# Designing a minibinder for Legionella D-lyxose ketol-isomerase

The target, D-lyxose ketol-isomerase from Legionella: MDDSSFREIIAKDEDFLIFKLNIDKDTNLPNHKPKGQTTIIPIRGKGYLTKNGDKIEIKPGTAIGLTPNDTHCLVTETSLEVLVVEIL

The starting binder: MSEEEEEFRFEFIGVSPSLRNLYALAAAAGDFLLALLQGEDPEELERRFNRVADRIEERRERRGMKFSERQFRKLIRFVERKFEEYKEKKKKQ

Predicted starting complex, target first:
């Protein structure tokens, strides 16, 4: 599981974390809980995120909001590059 | 009209209306900092980010302050600090 994705930290302090995540094709990343309000910004690729039972398409041009209480998993259909902004 | 195109860049999904402006600023922060790392002009990016942040902040103030603006301003200062750090690293080269 860890070998199927790679995280690159772009900026961080005690209140904010911004990173880029590169995920291999056909990957299922379950059970990640955000530490705070989170924005997921797809850069390249496609897949979907299941949020509280709702399937949300991941594609460039969208921005997906999550809170610490959201149950989610992410499934890639191609290799996927996403930008993640966390407000801690 | 041209300023509105910056905010139309993203279709926000799963965002509560009361937090819309904070999510918009967070998305702008991520977008502009990534562009900075990809080699786009730091001065132009900083100017554009400040313009977007000013518009979002102005909209918040017109509706009244229902929430602390401390987190909003901390995010703005966080982004500005990262622009300065990037500029300093380039000067050492």
């Amino acid at each position: 599981m860890d070998d199927s994705s790679f995280r690159e930290i772009i900026a961080k302090d005690e209140d904010f974390l911004i990173f880029k995540l590169n995920i291999d094709k056909d990957t299922n990343l379950p059970n990640h809980k955000p530490k705070g309000q989170t924005t997921i910004i797809p850069i390249r690729g496609k897949g979907y995120l299941t949020k509280n039972g709702d399937k949300i398409e991941i594609k460039p041009g969208t921005a997906i909001g999550l809170t610490p209480n959201d149950t989610h998993c992410l499934v890639t259909e191609t290799s996927l590059e996403v930008l993640v902004v966390e407000i801690l | 009209m041209s300023e509105e195109e910056e905010e139309f860049r993203f279709e926000f999904i799963g965002v509560s209306p009361s937090l819309r402006n904070l999510y918009a600023l967070a998305a702008a922060a991520g977008d502009f900092l990534l562009a900075l790392l990809q080699g786009e002009d730091p001065e132009e990016l900083e100017r554009r980010f400040n313009r977007v942040a000013d518009r979002i902040e102005e909209r918040r103030e017109r509706r009244g302050m229902k929430f602390s603006e401390r987190q909003f301003r901390k995010l703005i200062r966080f982004v500005e600090r990262k622009f300065e750090e990037y500029k300093e690293k380039k000067k050492k080269q």

None of these binders has been made or tested; structures and binding effects alike are predictions.

## The first helix and its neighbours

What happens with p.Gly30Lys and p.Leu34Val, where binder Gly30 grazes target Ile18, Leu83 and Val85, and binder Leu34 rests on target Ile10, Ile43 and Leu83? Predicted affinity falls far below the starting baseline. No reliable pose emerges, so we can only suspect that a long, charged lysine fits this hydrophobic patch badly.

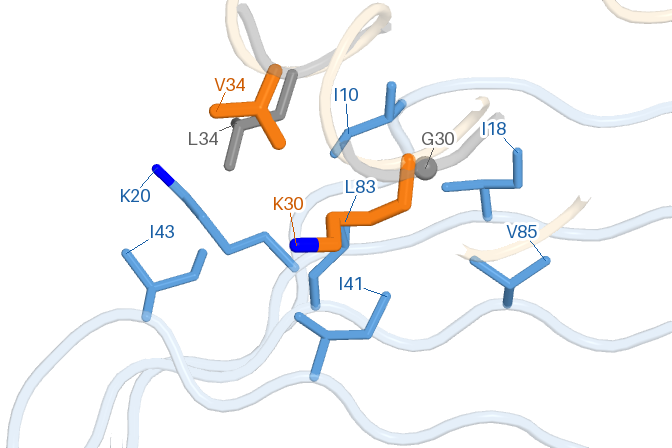
Swaps p.Gly30Lys and p.Leu34Val overlaid on the baseline pose near target Ile10 and Leu83, with old side chains gray, new ones orange and target residues blue. These views use one predicted model apiece and draw its polar contacts as dashes; only those that persist from model to model count as bonds in the text.

Binder Tyr23 hydrogen-bonds to target Gln37 and the Leu66 backbone, while binder Phe78 covers target Ala11, Lys12, Asp13, Phe16 and Ile18. What follows from p.Tyr23Thr and p.Phe78Met, with p.Glu11Ala and p.Leu19Ser? The modelled interaction gets weaker. Thr23 holds only target Thr39, and Met78 only target Ala11, suggesting that the lost rings matter.

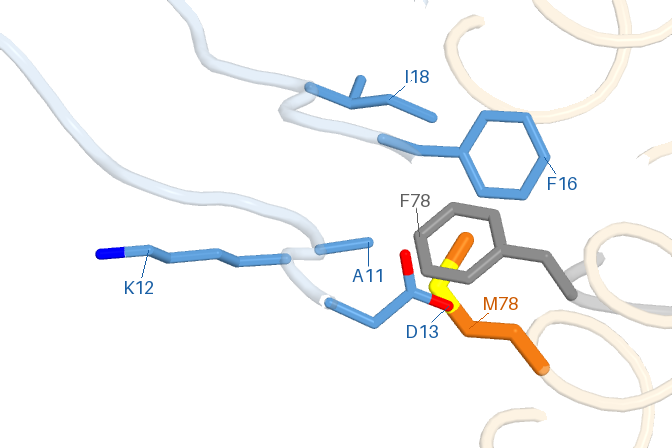
Swap p.Phe78Met beside target Ala11, Phe16 and Ile18.

What about p.Gly30Ala alone, adding a methyl where glycine skims the target? Predicted affinity is essentially unchanged, and the baseline stays. Ala30 meets target Leu83 while binder Leu34 loses target Ile43, perhaps an even trade.

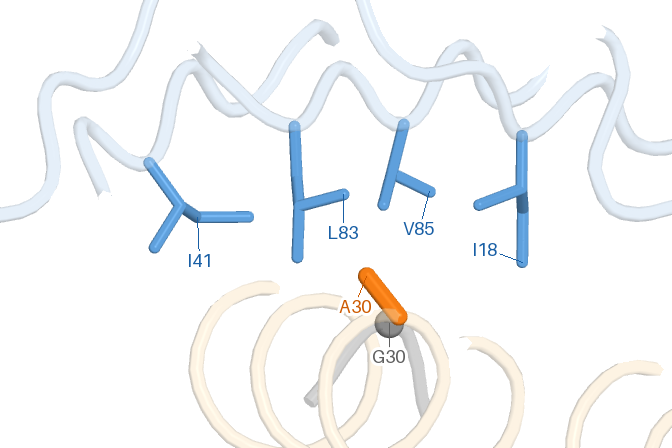
Swap p.Gly30Ala beside target Ile18, Leu83 and Val85.

Binder Tyr23 also lies against target Thr39 and Gly65, so how does p.Tyr23Glu fare? The predicted effect is negative. Glutamate hydrogen-bonds to target Gln37 and Thr39, but this may not repay the lost ring packing and the cost of partly burying a charge.

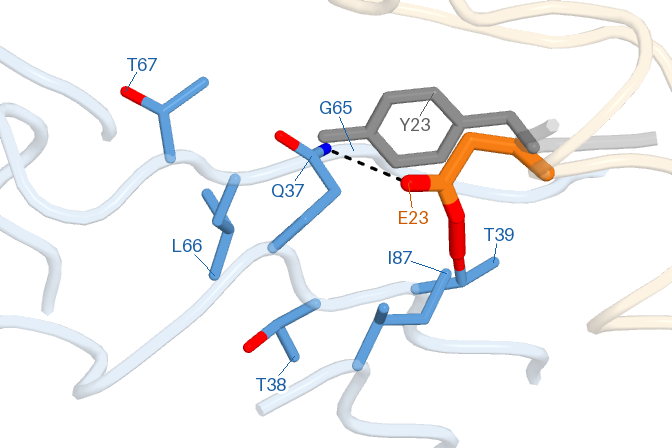
Swap p.Tyr23Glu among target Gln37, Thr39 and Gly65.

Binder Phe10 touches target Ile41 and Ala63, binder Leu75 touches target Phe16, and binder Arg81 pairs with target Asp13. What do p.Phe10Tyr, p.Leu22Ile, p.Leu75Tyr and p.Arg81Lys do together? They bring a large predicted loss. Both tyrosines add contacts and Ile22 keeps target Ile87, but Lys81 drops the salt bridge. That loss, or burying the hydroxyls, could be responsible.

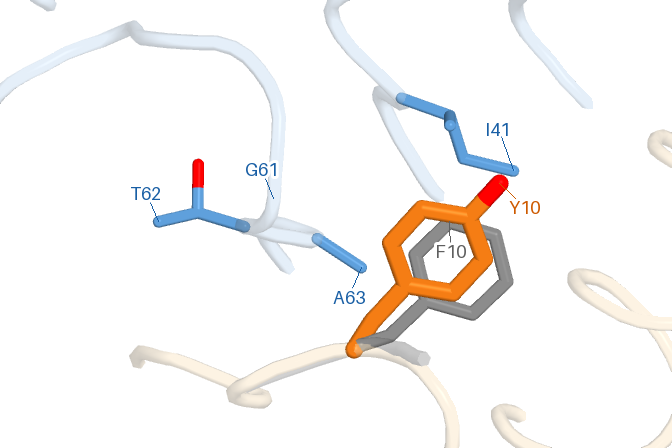
Swap p.Phe10Tyr beside target Ile41, Thr62 and Ala63.

Binder Ala27 sits against target Ile41; what comes of p.Ala27Met? Predicted affinity is much lower. Methionine reaches no new partner, while binder Leu34, Phe78 and Lys82 each lose contact with part of the target. The longer chain probably wedges the surfaces apart.

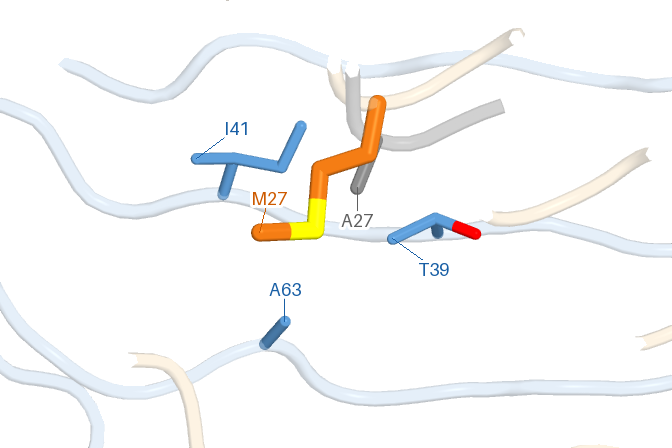
Swap p.Ala27Met beside target Thr39, Ile41 and Ala63.

And p.Tyr23His, replacing the ring that bonds to target Gln37 and Leu66? Predicted affinity is higher, and this design becomes the baseline. Histidine only brushes target Gln37, Thr38, Thr39, Gly65 and Leu66, so the contacts do not explain the gain. A compact polar ring may simply sit more comfortably here.

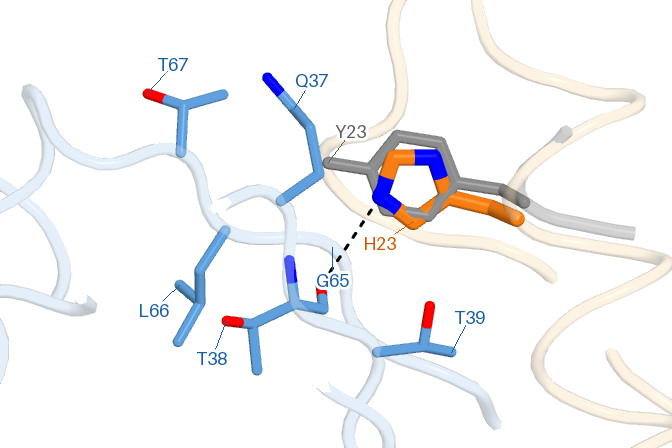
Swap p.Tyr23His among target Gln37, Thr39 and Leu66.

Binder Leu19 and His23 graze target Gln37, binder Asp31 grazes target Leu83, and binder Gln71 skims target Phe16 and Ile87. Where do p.Leu19Gly, p.His23Glu, p.Asp31Arg and p.Gln71Asp take us? The modelled interaction gets far weaker. Glu23 bonds to target Gln37, while Gly19 has no stable partner. Glutamate is already disfavored here, and glycine may loosen the helix.

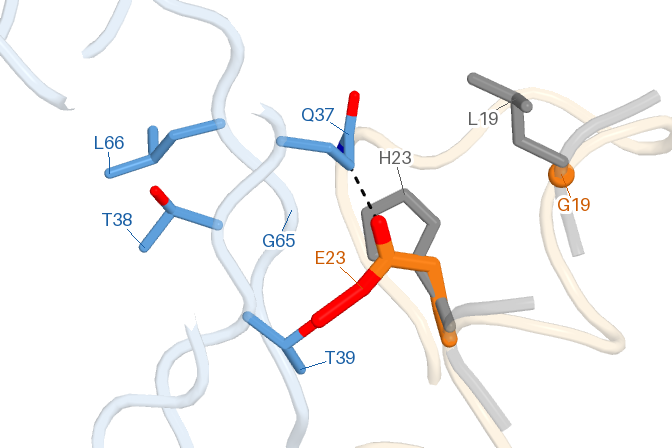
Swaps p.His23Glu and p.Leu19Gly near target Gln37 and Thr39.

Does p.Asn21Ser matter, given that binder Asn21 has no lasting contact with the target? The predicted effect is neutral, and the swap is not kept. Serine finds no partner either, which likely explains it.

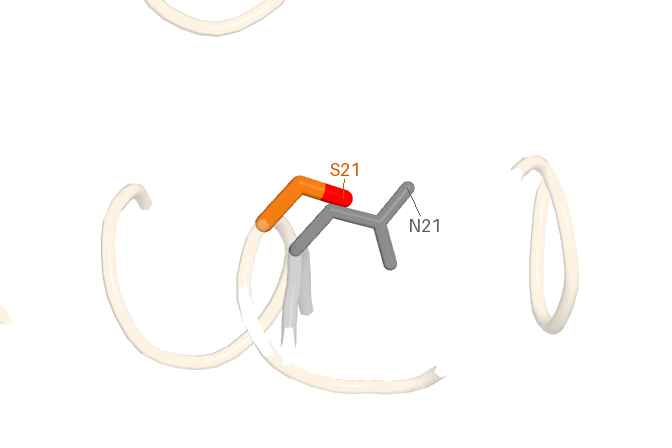
Swap p.Asn21Ser, with no target residue near enough to draw.

## The paired strand

Binder Glu11 and Ile13 pair their backbones with target Gly61, Ala63 and Gly65, and Ile13 also leans on target Ile56 and Thr62. What should we expect from p.Glu11Ser with p.Ile13Tyr? The predicted loss is large. All those contacts persist, leaving the result unexplained, although β-branched isoleucine may suit this strand better.

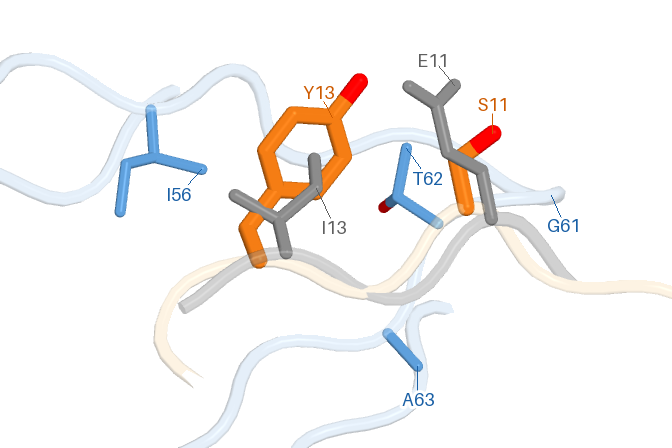
Swaps p.Ile13Tyr and p.Glu11Ser beside target Ile56, Gly61 and Thr62.

## The first and third helices

Binder Ala26 meets target Val85, Leu34 meets target Ile10, Lys74 forms a salt bridge with target Asp15, and Phe78 lies against target Phe16. How do p.Ala26Tyr, p.Leu34Trp, p.Lys74His and p.Phe78Ser turn out? Predicted affinity is lower. Tyr26 and Trp34 spread over more surface, and His74 and Ser78 hydrogen-bond to target Asp13. These additions apparently fail to replace the salt bridge and the phenyl ring.

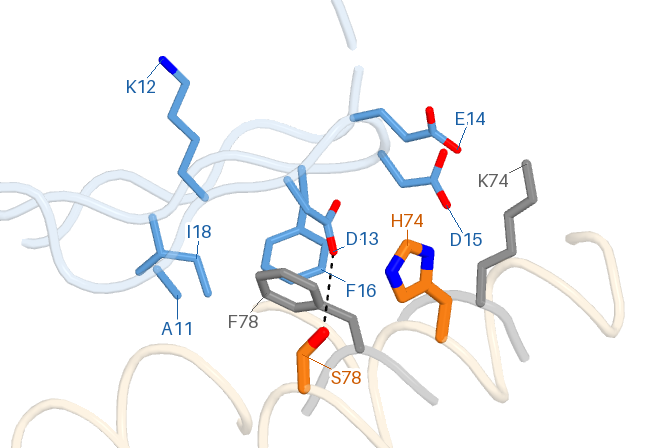
Swaps p.Phe78Ser and p.Lys74His near target Asp13, Asp15 and Phe16.

What of p.Asp31Leu and p.Leu37His, where the aspartate just reaches target Leu83 and the leucine rests on target Ile10? The pair gives a predicted gain and joins the baseline. Leu31 settles onto target Leu83, while His37 keeps target Ile10 and hydrogen-bonds to target Glu8. Each seems better matched to its surroundings, but the credit cannot be divided.

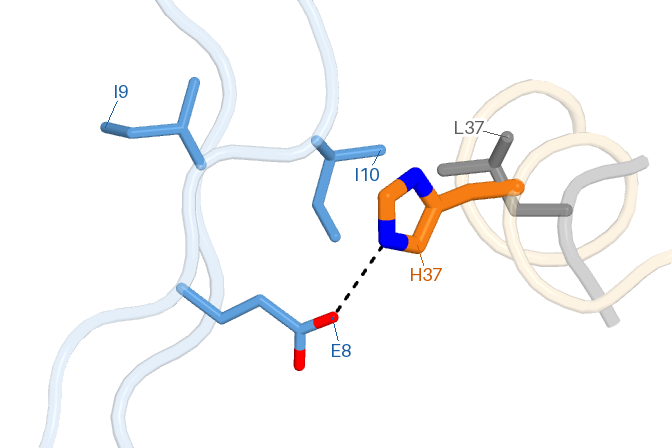
Swap p.Leu37His beside target Glu8 and Ile10.

Binder Gln71 now lies against target Ile87; what does p.Gln71Asp do alone? Predicted affinity hardly moves, so glutamine stays. Aspartate only skims target Phe16 and Ile87, while binder Lys82 regains target Ala11. The glutamine's contact probably contributes little.

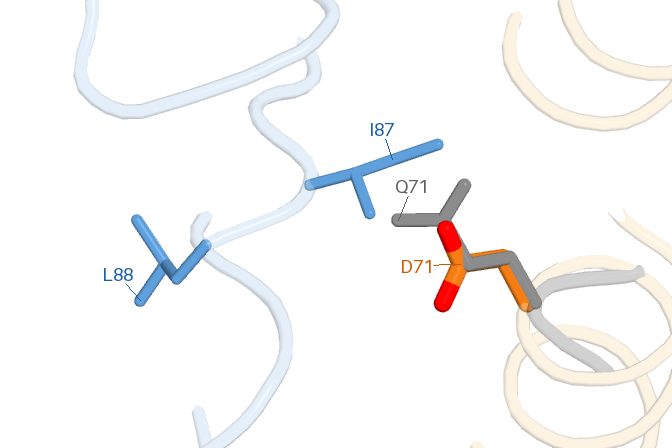
Swap p.Gln71Asp near target Ile87 and Leu88.

Binder Ala26 faces target Val85, Leu33 brushes target Ile10, and Lys74 and Leu75 engage target Asp15 and Phe16. What if we combine p.Ala26Val, p.Leu33Ala, p.Lys74Gln and p.Leu75Lys? The predicted effect is strongly negative. Val26 and Lys75 reach target Ile87, but binder Leu22 loses it, and Gln74 cannot form the salt bridge. Placing lysine against hydrophobic residues plausibly adds to the cost.

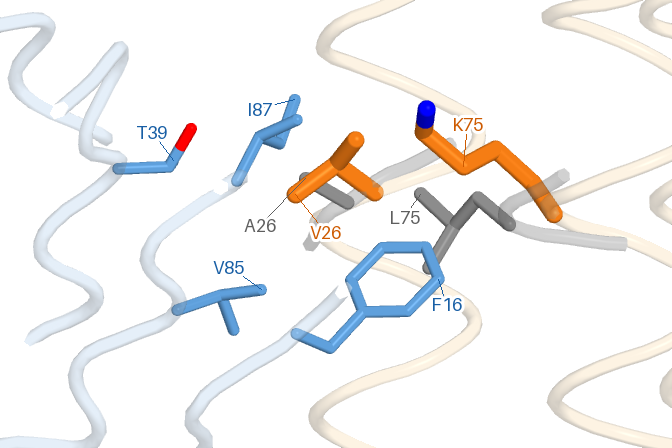
Swaps p.Ala26Val and p.Leu75Lys near target Phe16, Val85 and Ile87.

With binder Leu75 resting on target Phe16, which way does p.Leu75Phe go? The modelled interaction weakens. Phenylalanine keeps that partner and adds target Val85, while binder Phe10 loses target Thr62. Leucine's shape may fit better than a rigid ring, despite touching less.

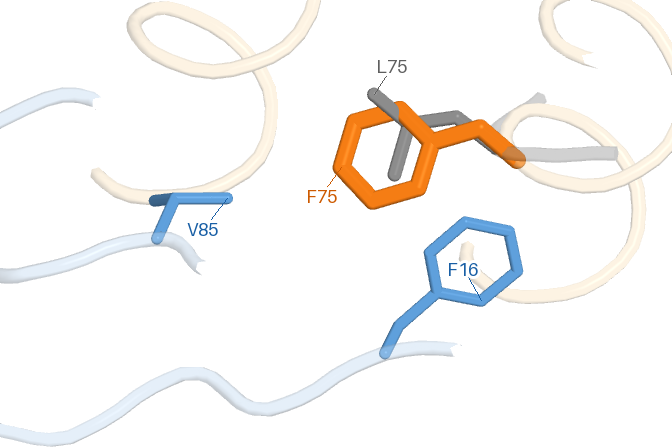
Swap p.Leu75Phe beside target Phe16 and Val85.

Binder Glu7 and Asn21 lack stable partners, Gly30 grazes target Leu83, and Leu34 touches target Ile10 and Leu83. What results from p.Glu7Asp, p.Asn21Ser, p.Gly30Ala and p.Leu34Phe? The predicted effect is positive, and all four enter the baseline. Ala30 meets target Leu83, and Phe34 spans target Ile10, Lys20, Ile43 and Leu83. Since the swaps at 21 and 30 are neutral alone on earlier baselines, the ring's wider coverage is a likely cause, though no design isolates it.

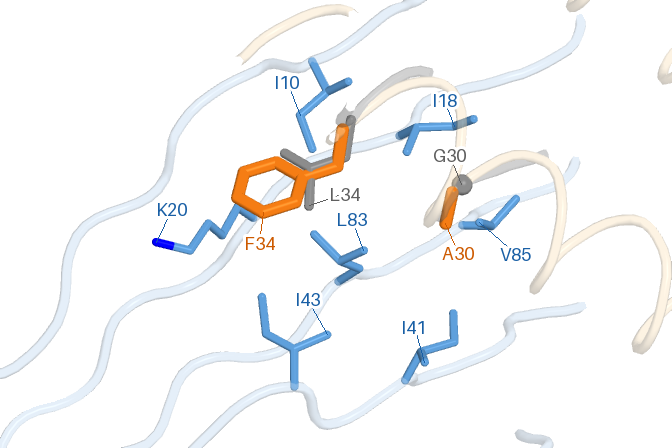
Swaps p.Leu34Phe and p.Gly30Ala among target Ile10, Lys20, Ile43 and Leu83.

## The loop after the strand, and the helices

Binder Gly14 hydrogen-bonds through its backbone to target Lys51, Leu19 skims target Gln37, Leu75 meets target Phe16, and Lys82 meets target Ala11. How about p.Gly14Ser, p.Leu19Phe, p.Leu75Asp and p.Lys82Pro? Predicted affinity is far lower. There is no trustworthy pose to inspect, but proline may disrupt the third helix, and aspartate probably suits its hydrophobic site poorly.

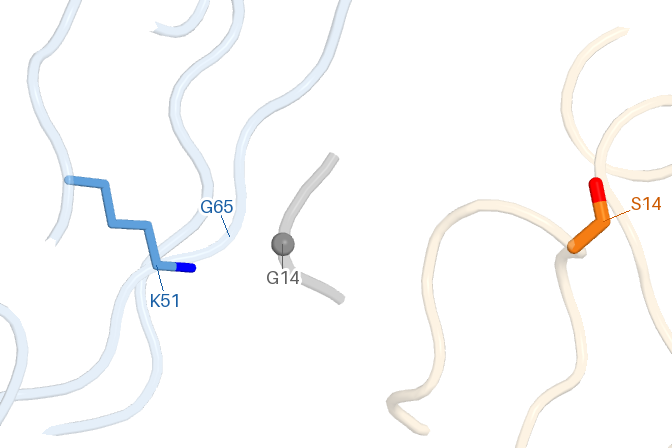
Swap p.Gly14Ser overlaid on the baseline pose near target Lys51 and Gly65.

## The whole interface

The best design carries p.Glu7Asp, p.Asn21Ser, p.Tyr23His, p.Gly30Ala, p.Asp31Leu, p.Leu34Phe and p.Leu37His. Its interface is confidently modelled, and its predicted affinity is far higher than the starting binder's.

Its sequence: MSEEEEDFRFEFIGVSPSLRSLHALAAAAALFLFALHQGEDPEELERRFNRVADRIEERRERRGMKFSERQFRKLIRFVERKFEEYKEKKKKQ

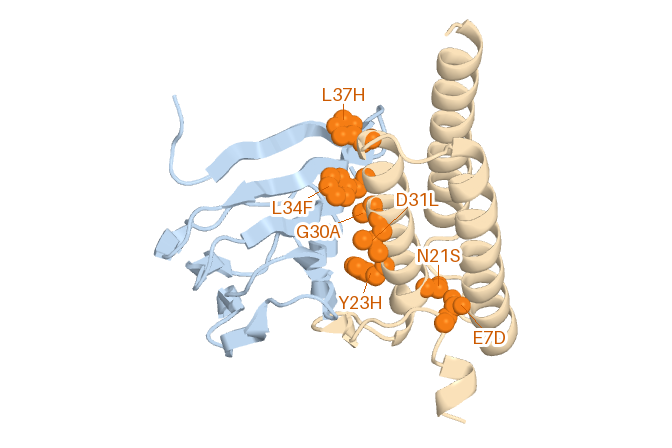
The final complex, with the target pale blue, the binder pale orange and side chains that differ from the start as orange spheres.

So what does this target want? The predictions favor a binder strand at positions 11 to 13 paired with target Gly61, Ala63 and Gly65, with binder Phe10, Phe12 and Ile13 supplying hydrophobic contact. Along the binder's first helix, they favor histidine at 23, small residues at 26, 27 and 30, larger hydrophobic ones at 31 and 34, and a hydrogen-bond partner for target Glu8 at 37. On the third helix, they favor Leu75 and Phe78 against target Phe16, with Lys74 and Arg81 opposite target Asp15 and Asp13.

Single swaps argue against glutamate at binder position 23, methionine's bulk at 27 and phenylalanine at 75. Combined swaps warn, less certainly, against charge at 30 or 75, broken salt bridges and proline within a helix. Extra contacts alone do not ensure higher predicted affinity.